# Editing a helical minibinder against a DUF1877 family protein

The starting design was a 63-residue minibinder that laid its second and third helices across a patch of helices and loops on its target, a DUF1877 family protein from Gimesia. All structures and changes in binding described here were computed from modelled interfaces rather than measured.

Target sequence: MGVTSGFRRLSTEDLSRLTEDAAAFESECRNYDTPDYLDMDKAGIELIFILDPVSMEFDTTEIEDTFPGLMDVLAGGAPVHEKIDLGYGPARVIPAESLRESLEEMASLTQEQFTELALSNEILSEMLMCELEESMIQEYHWPYLQSLSEFLRESLDQGMTVIRY

Starting design: GLEELARAVEAYNGSKAKLAKAVLRRLKRLQQFIDEGDGGEQRDPFKHMFNVLARYLKKFQGQ

Co-folded model of the target and the binder:
Amino acid sequence: MGVTSGFRRLSTEDLSRLTEDAAAFESECRNYDTPDYLDMDKAGIELIFILDPVSMEFDTTEIEDTFPGLMDVLAGGAPVHEKIDLGYGPARVIPAESLRESLEEMASLTQEQFTELALSNEILSEMLMCELEESMIQEYHWPYLQSLSEFLRESLDQGMTVIRY
Amino acid sequence: GLEELARAVEAYNGSKAKLAKAVLRRLKRLQQFIDEGDGGEQRDPFKHMFNVLARYLKKFQGQ
Repeated sequence: MGVTSGFRRLSTEDLSRLTEDAAAFESECRNYDTPDYLDMDKAGIELIFILDPVSMEFDTTEIEDTFPGLMDVLAGGAPVHEKIDLGYGPARVIPAESLRESLEEMASLTQEQFTELALSNEILSEMLMCELEESMIQEYHWPYLQSLSEFLRESLDQGMTVIRY
Repeated sequence: GLEELARAVEAYNGSKAKLAKAVLRRLKRLQQFIDEGDGGEQRDPFKHMFNVLARYLKKFQGQ
């Protein structure tokens, strides 16, 4: 089984309360059976590398992130309860501005563009230890990105904070 | 390790210096995942990813 991750949305009031109570925070985070938790399976980590492609043959790799909002959502954020390890480190709070920026980035990205981005990454199959085919990108990675977009949009509409773990 | 690679990238002034810095940034991200892992897995997939990308970085600097 590969590396999995996900997102949880919390009201500002709940996050404030849980920030003061580590045991309650850990218990809440481990309750995965809720619409307030989005399970990204392996796609959450894999999307980091799909959206930040490297081409060794064309010398076209940008120094800065092409999708800085999405990168902050998928890989950034500030830790909450640094000593509680929820799988791959502490949960991280993602700034609302990064959520908004990521939504704009995802809205501008078509399935065809996403597929081309994933297939152009020469080392991605080796890094992920799987053979990335167009069908997997379109039937696994793209739908998870759409699920993330919907989850983040709903969270912002409800004024909720998002954490990743 | 990453510190050794970072020093090499900093000193490198070749035609692919911009690419080398971009690859190094990605290695730093992977290192953060490695450092923050739960330690329960015998083979860390982030370490595999790191090693693959580091090999590609060394190819550029060897040119």

Binder helix 2 rested Leu30 and Phe33 on target Phe49 and Ile48, respectively, while its arginines paired with target Asp52 and Asp65. Helix 3 covered a largely nonpolar stretch of the target that included Val3, Met56, Ile123 and Met127. Each design below made one edit to the best sequence so far, called the template.

## Design 1: Phe46Tyr

Binder Phe46, in helix 3, packed against target Val3, Ile45 and Tyr88, and the edit added a hydroxyl to its ring. Predicted binding went down. The variant could not be placed reliably on the target, so no contacts explained the loss, although a hydroxyl may be costly to bury among nonpolar neighbours. Phenylalanine stayed.

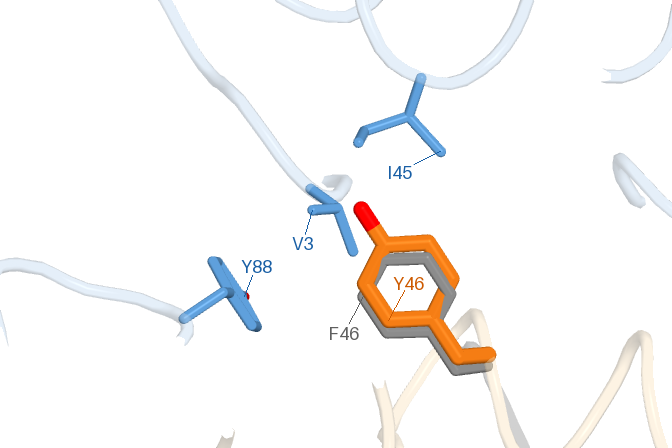
Phe46Tyr laid onto the earlier design's pose, with the old side chain gray, the new one orange, and target Val3, Ile45 and Tyr88 blue. Dashes in these pictures mark polar contacts in a single prediction; the text follows the consensus of the predictions, so the two can differ.

## Design 2: His48Met

Methionine replaced binder His48, a helix 3 residue that hydrogen-bonded to the backbone of target Glu126 and touched target Met129. Against the template, His48Met was predicted to make a poorer binder. Its pose was uncertain, but methionine cannot donate a side-chain hydrogen bond, which may account for the decline.

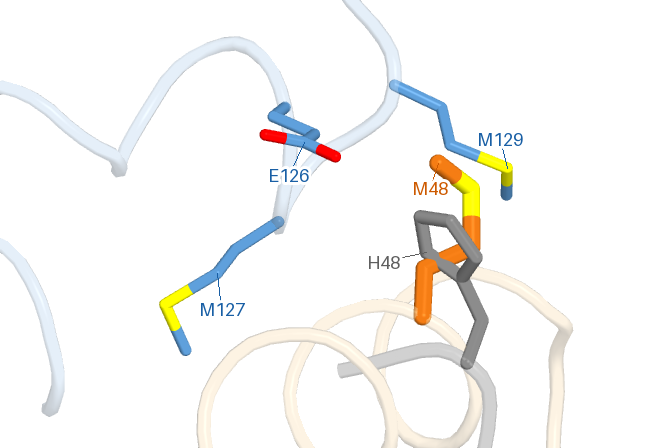
His48Met laid onto the earlier design's pose, beside target Glu126, Met127 and Met129.

## Design 3: His48Trp

The same histidine, with its contacts to target Glu126 and Met129, was exchanged for tryptophan. His48Trp weakened predicted binding, and again no dependable pose emerged. Tryptophan has both a ring and a hydrogen-bond donor, so the site may depend on histidine's particular size and geometry. His48 was retained.

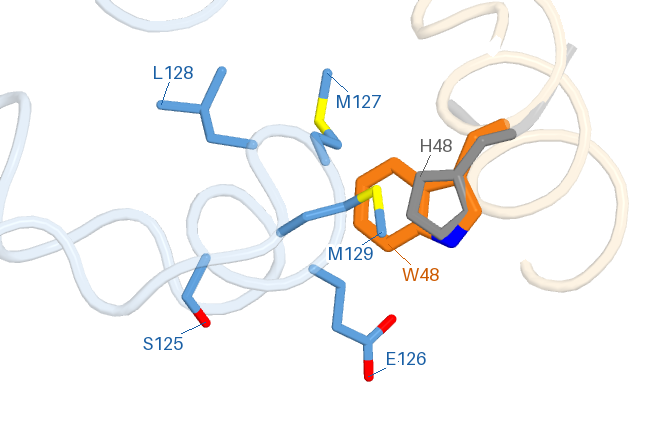
His48Trp with the target segment from Ser125 to Met129.

## Design 4: Pro45Tyr

Binder Pro45, early in helix 3, touched only target Val3 and was changed to tyrosine. In the model, binding moved upward, and this design became the template.

Tyr45 lay against target Met1, Gly2, Val3, Leu128 and Met129 and hydrogen-bonded to the backbone of that leucine. The ring probably filled space that proline could not reach. Helix 2 contacts also changed: binder Phe33 traded target Ala75 for Tyr88, for example, and binder Arg29 lost its salt bridge to target Asp65.

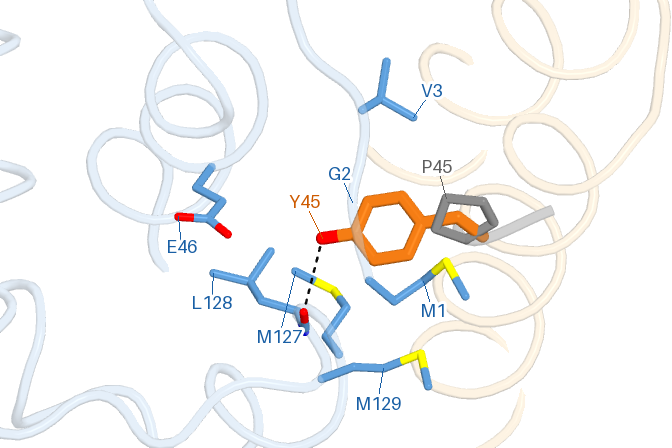
Pro45Tyr among target Met1, Gly2, Val3, Leu128 and Met129.

## Design 5: Glu36Phe

Phenylalanine replaced binder Glu36 in helix 2, which touched target Pro90 and formed a salt bridge with target Arg92. Computed binding fell, and the edit was dropped.

The ring settled against target Tyr88, Gly89 and Pro90, but the salt bridge vanished and binder Asp38 lost contact with target Asp85. These losses apparently outweighed both the new packing and the contacts regained elsewhere on helix 2.

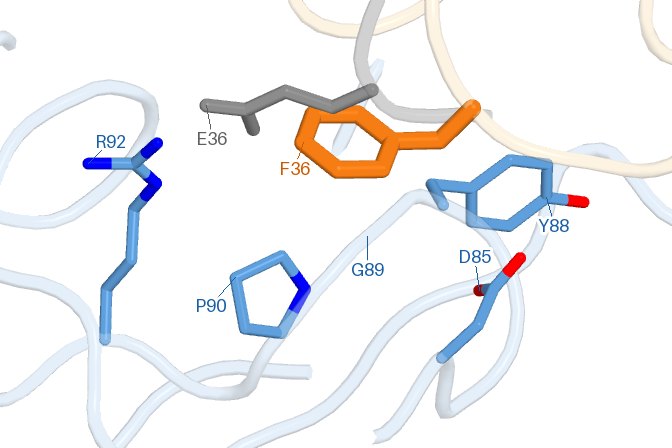
Glu36Phe beside target Asp85, Tyr88, Gly89, Pro90 and Arg92.

## Design 6: Met49Tyr

Binder Met49, in helix 3, lay against target Phe49 and Met127 before its change to tyrosine. The result was predicted to be a far poorer binder than the template.

Tyr49 kept both partners, but binder Tyr45 lost its packing and hydrogen bond with target Leu128. A rigid ring may have fitted badly where flexible methionine could adapt, disturbing the neighbouring helical turn. Methionine stayed.

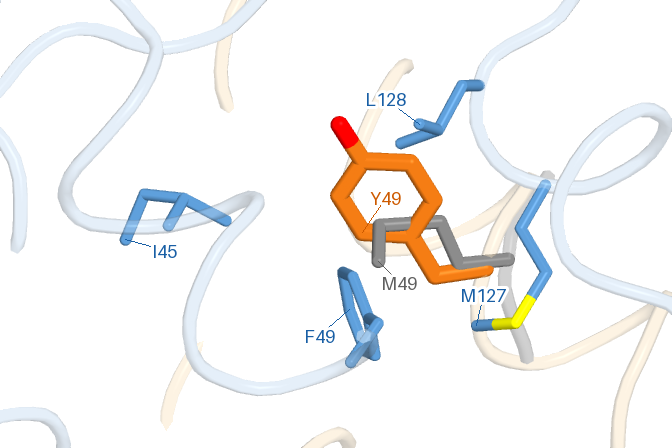
Met49Tyr with target Ile45, Phe49, Met127 and Leu128.

## Design 7: Tyr56Ile

Isoleucine replaced binder Tyr56, which contacted target Met56 and Ile123 from helix 3. Tyr56Ile left predicted binding essentially unchanged and was not adopted. The smaller side chain kept only target Ile123, suggesting that an aromatic ring was dispensable here.

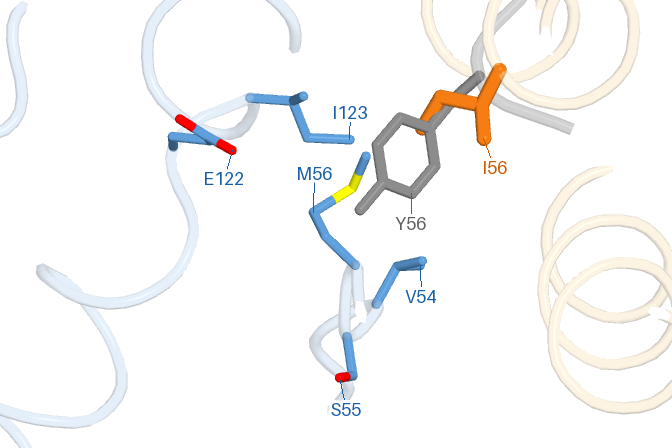
Tyr56Ile near target Val54, Met56, Glu122 and Ile123.

## Design 8: Arg26Gln

Binder Arg26, in helix 2, formed a salt bridge with target Asp52, touched target Val54 and hydrogen-bonded to the target backbone at Asp52 and Pro53. It was changed to glutamine. Modelled binding rose, and the edit joined Pro45Tyr in the template.

Gln26 hydrogen-bonded to the backbones of target Ile48 and Asp52 and packed against target Phe49 and Asp52, while binder Arg29 moved from target Ala75 to Met71. The shorter, neutral side chain seemed to fit this spot well enough to repay the lost salt bridge.

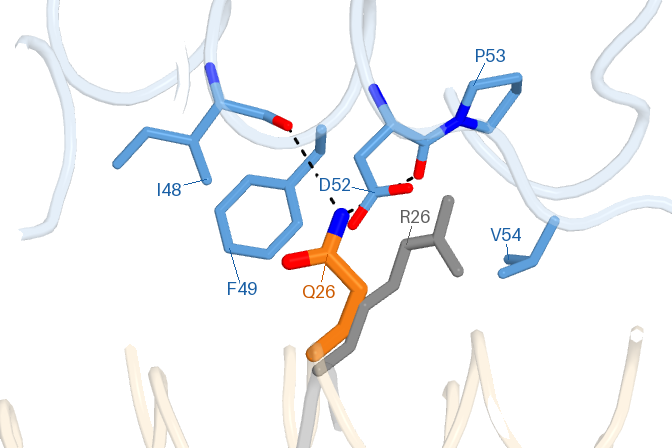
Arg26Gln with target Ile48, Phe49, Asp52, Pro53 and Val54.

## Design 9: Asp38Lys

Binder Asp38 sat in a loop against the similarly charged target Asp85, and lysine reversed its charge. Predicted binding stayed about level, so the template stood. Lys38 touched target Asp85 and bonded to it through the binder backbone, but formed no salt bridge. Water may have screened the original repulsion, leaving little to gain.

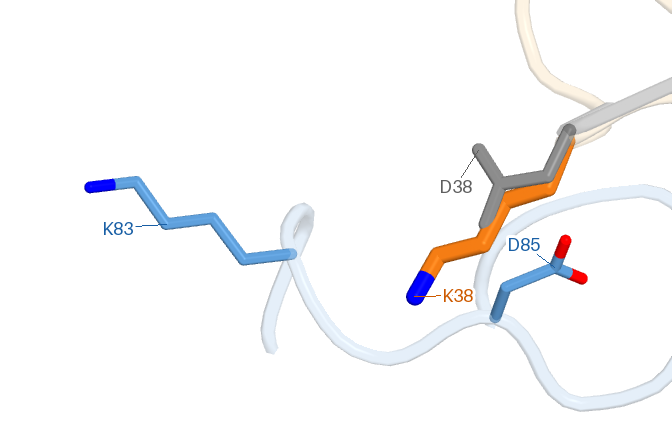
Asp38Lys near target Lys83 and Asp85.

## Design 10: Arg55Asn

Asparagine replaced binder Arg55, which reached from helix 3 to form a salt bridge with target Glu126. The design was predicted to bind about as well as the template, which was kept. Asn55 made no lasting target contact, implying that this charge pair contributed little overall.

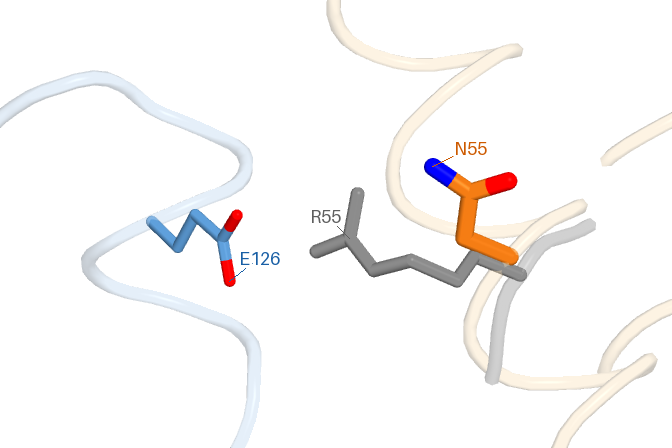
Arg55Asn opposite target Glu126.

## Design 11: Leu19Lys

Binder Leu19, in helix 2, rested on target Ser55 and Met56 and was changed to lysine. The edit left computed binding much as it was, and leucine stayed. Lys19 still touched target Met56 and hydrogen-bonded to the target backbone at Met56 and Phe58, perhaps exchanging some packing for polar contacts of similar value.

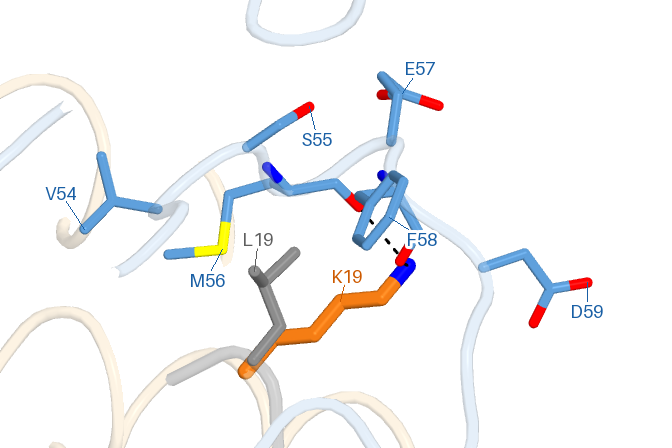
Leu19Lys along the target stretch from Val54 to Asp59.

## Design 12: Phe46Tyr

Tyrosine again replaced binder Phe46, now in a template carrying Tyr45 and Gln26. The phenylalanine still contacted target Val3, Ile45 and Tyr88. According to the model, binding moved downward, and the edit was set aside.

Of those target partners, Tyr46 kept only Val3, and binder Arg29 also lost target Met71. Together with design 1, this suggested that the site accommodated a plain ring more easily than one bearing a hydroxyl.

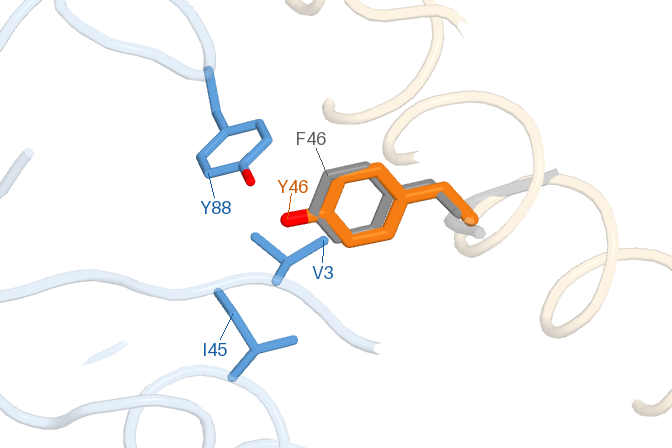
Phe46Tyr with target Val3, Ile45 and Tyr88.

## Design 13: Lys18Leu

Leucine replaced binder Lys18, a helix 2 residue with no consistent target contact in the template. Predicted binding held roughly steady. Leu18 touched target Thr61, but this contact was probably too peripheral to matter, and the edit was not carried forward.

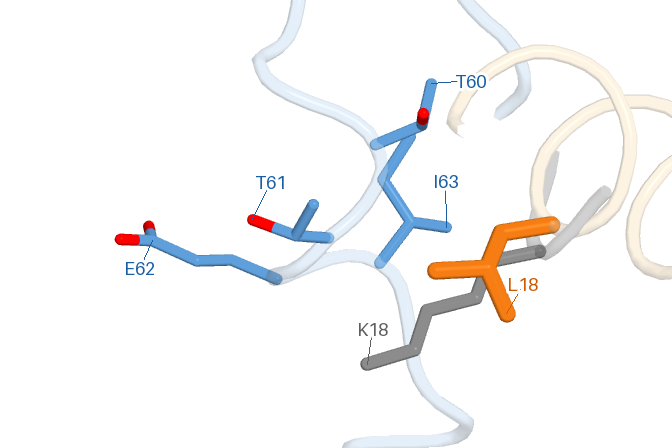
Lys18Leu near target Thr60, Thr61, Glu62 and Ile63.

## Design 14: Tyr45Ser

Binder Tyr45, which bridged the target's amino terminus and its Leu128 and Met129, was shortened to serine. Compared with the template, this was predicted to be a poorer binder.

Ser45 reached only target Met1, the backbone hydrogen bond to target Leu128 disappeared, and the binder shifted its pose. Since serine also has a hydroxyl, tyrosine's advantage probably lay in its length and broad ring. Tyr45 stayed.

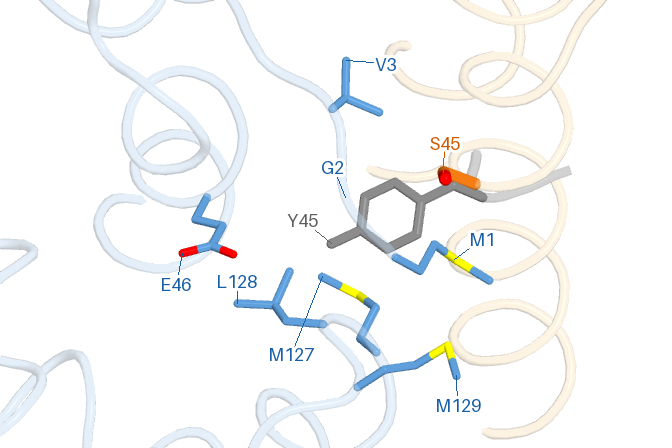
Tyr45Ser among target Met1, Gly2, Val3, Leu128 and Met129.

## Design 15: Leu30His

Histidine replaced binder Leu30, which pressed against target Phe49 from helix 2. Leu30His greatly weakened predicted binding and was discarded. No trustworthy pose was available to show why. One plausible cause was the placement of a polar ring in the hydrophobic centre of the interface.

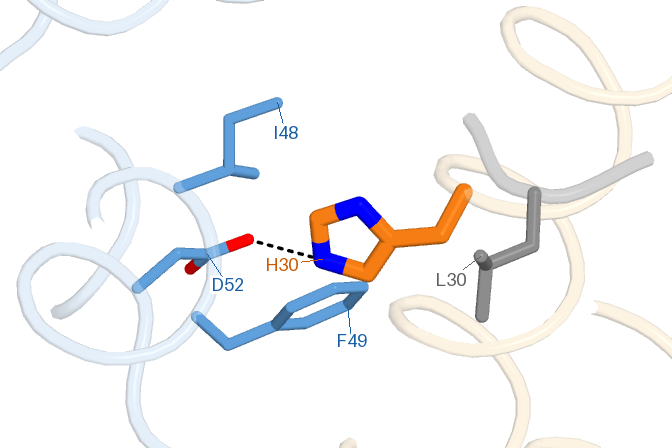
Leu30His with target Ile48, Phe49 and Asp52.

## Design 16: Tyr56Lys

Binder Tyr56 now touched target Ser55, Met56, Glu122 and Ile123, with hydrogen bonds to that glutamate and the methionine's backbone. It was changed to lysine. Modelled binding moved neither clearly up nor down, and the template stood.

Lys56 lay against target Phe58 and Ile123. Tyrosine, isoleucine and lysine all reached target Ile123, so that contact may have mattered more than the hydrogen bonds.

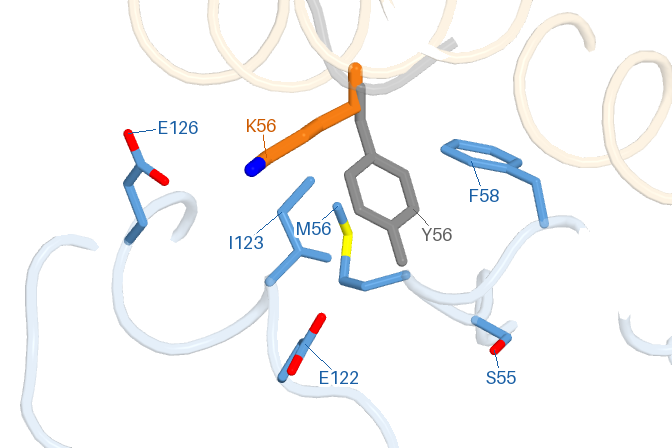
Tyr56Lys near target Met56, Phe58, Glu122 and Ile123.

## Design 17: Ser15Arg

Arginine replaced binder Ser15, a loop residue that only grazed target Asp59, Thr60 and Thr61. Predicted binding stayed about the same, and serine was kept. Arg15 hydrogen-bonded through its backbone to target Thr60, and binder Lys18 gained contact with target Thr61. Additions along this edge seemed to be worth little.

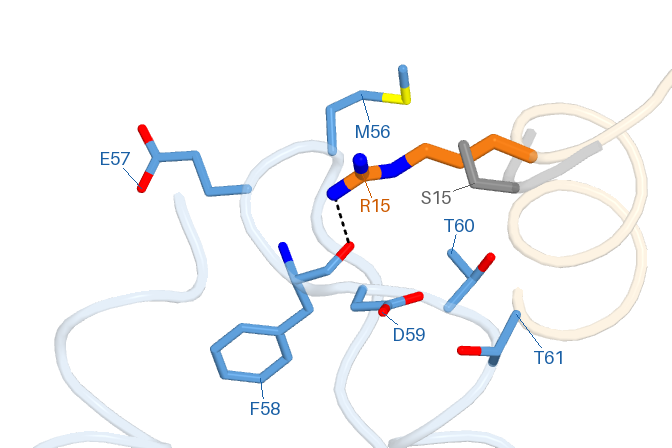
Ser15Arg beside the target segment from Met56 to Thr61.

## Design 18: Phe60Val

Binder Phe60, near the end of helix 3, leaned on target Met56 and was changed to valine. Against the template, Phe60Val was predicted to make a better binder, and it was carried forward.

Val60 kept the same partner. Elsewhere, binder Lys16 gained a hydrogen bond to the backbone of target Met56, binder Leu19 traded target Ser55 for Ile63, and binder Gln26 lost its packing against target Asp52. The smaller residue may have let its neighbours settle, although its own contact did not explain the gain.

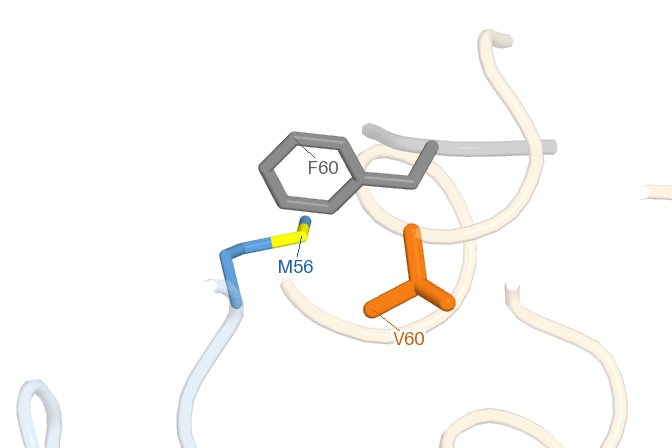
Phe60Val beside target Met56.

## Design 19: Asp38Ser

Serine replaced binder Asp38, which touched target Asp85 and bonded to it through the binder backbone despite their like charges. The edit left predicted binding practically unchanged and was not adopted. Ser38 kept that bond and added a side-chain hydrogen bond to the same aspartate. As with lysine, removing the repulsion apparently counted for little.

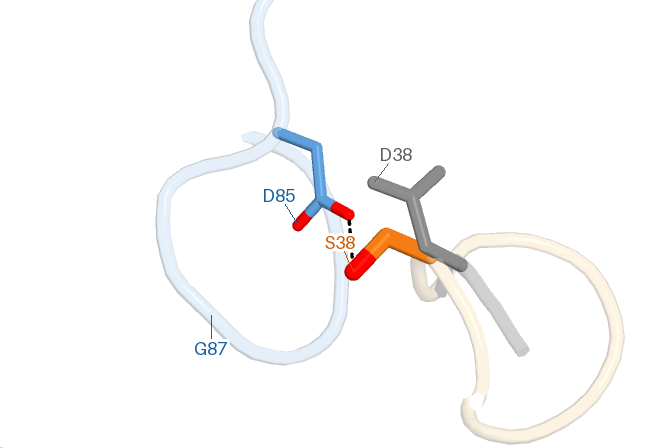
Asp38Ser near target Asp85 and Gly87.

## The design carrying Arg26Gln, Pro45Tyr and Phe60Val

Design 18 was the best of the series. It was predicted to bind far better than the starting design, and its interface was modelled with confidence.

Final sequence: GLEELARAVEAYNGSKAKLAKAVLRQLKRLQQFIDEGDGGEQRDYFKHMFNVLARYLKKVQGQ

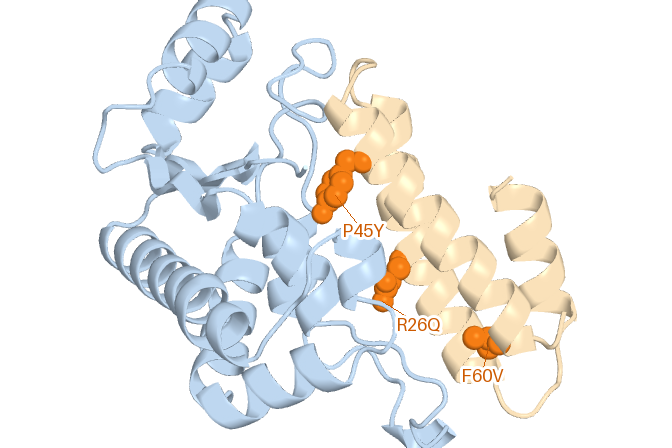
The whole final complex, with the target pale blue, the binder pale orange, and binder Gln26, Tyr45 and Val60 as orange spheres.

## What this target wants from a binder

The predictions favored a nonpolar centre, with binder Leu30 and Met49 against target Phe49, and binder Phe46 against target Val3, Ile45 and Tyr88. Around it, they favored side chains able to hydrogen-bond to the target backbone: a long aromatic tyrosine at binder position 45, a compact histidine at 48 and a neutral glutamine at 26. Glutamate at binder position 36, paired with target Arg92, fared better than phenylalanine, as did the small, nonpolar valine at 60.

The edits most to be avoided, by prediction, were polar histidine at binder position 30 and bulky tyrosine at 49. Adding a hydroxyl at 46, shortening 45, or putting methionine or tryptophan at 48 also lowered modelled binding. Binder positions 15, 18, 19, 38, 55 and 56 tolerated the edits tried without clear gain. Overall, the predictions favored a close fit at the centre and well-placed bonds to the target backbone over additional contacts at the edges.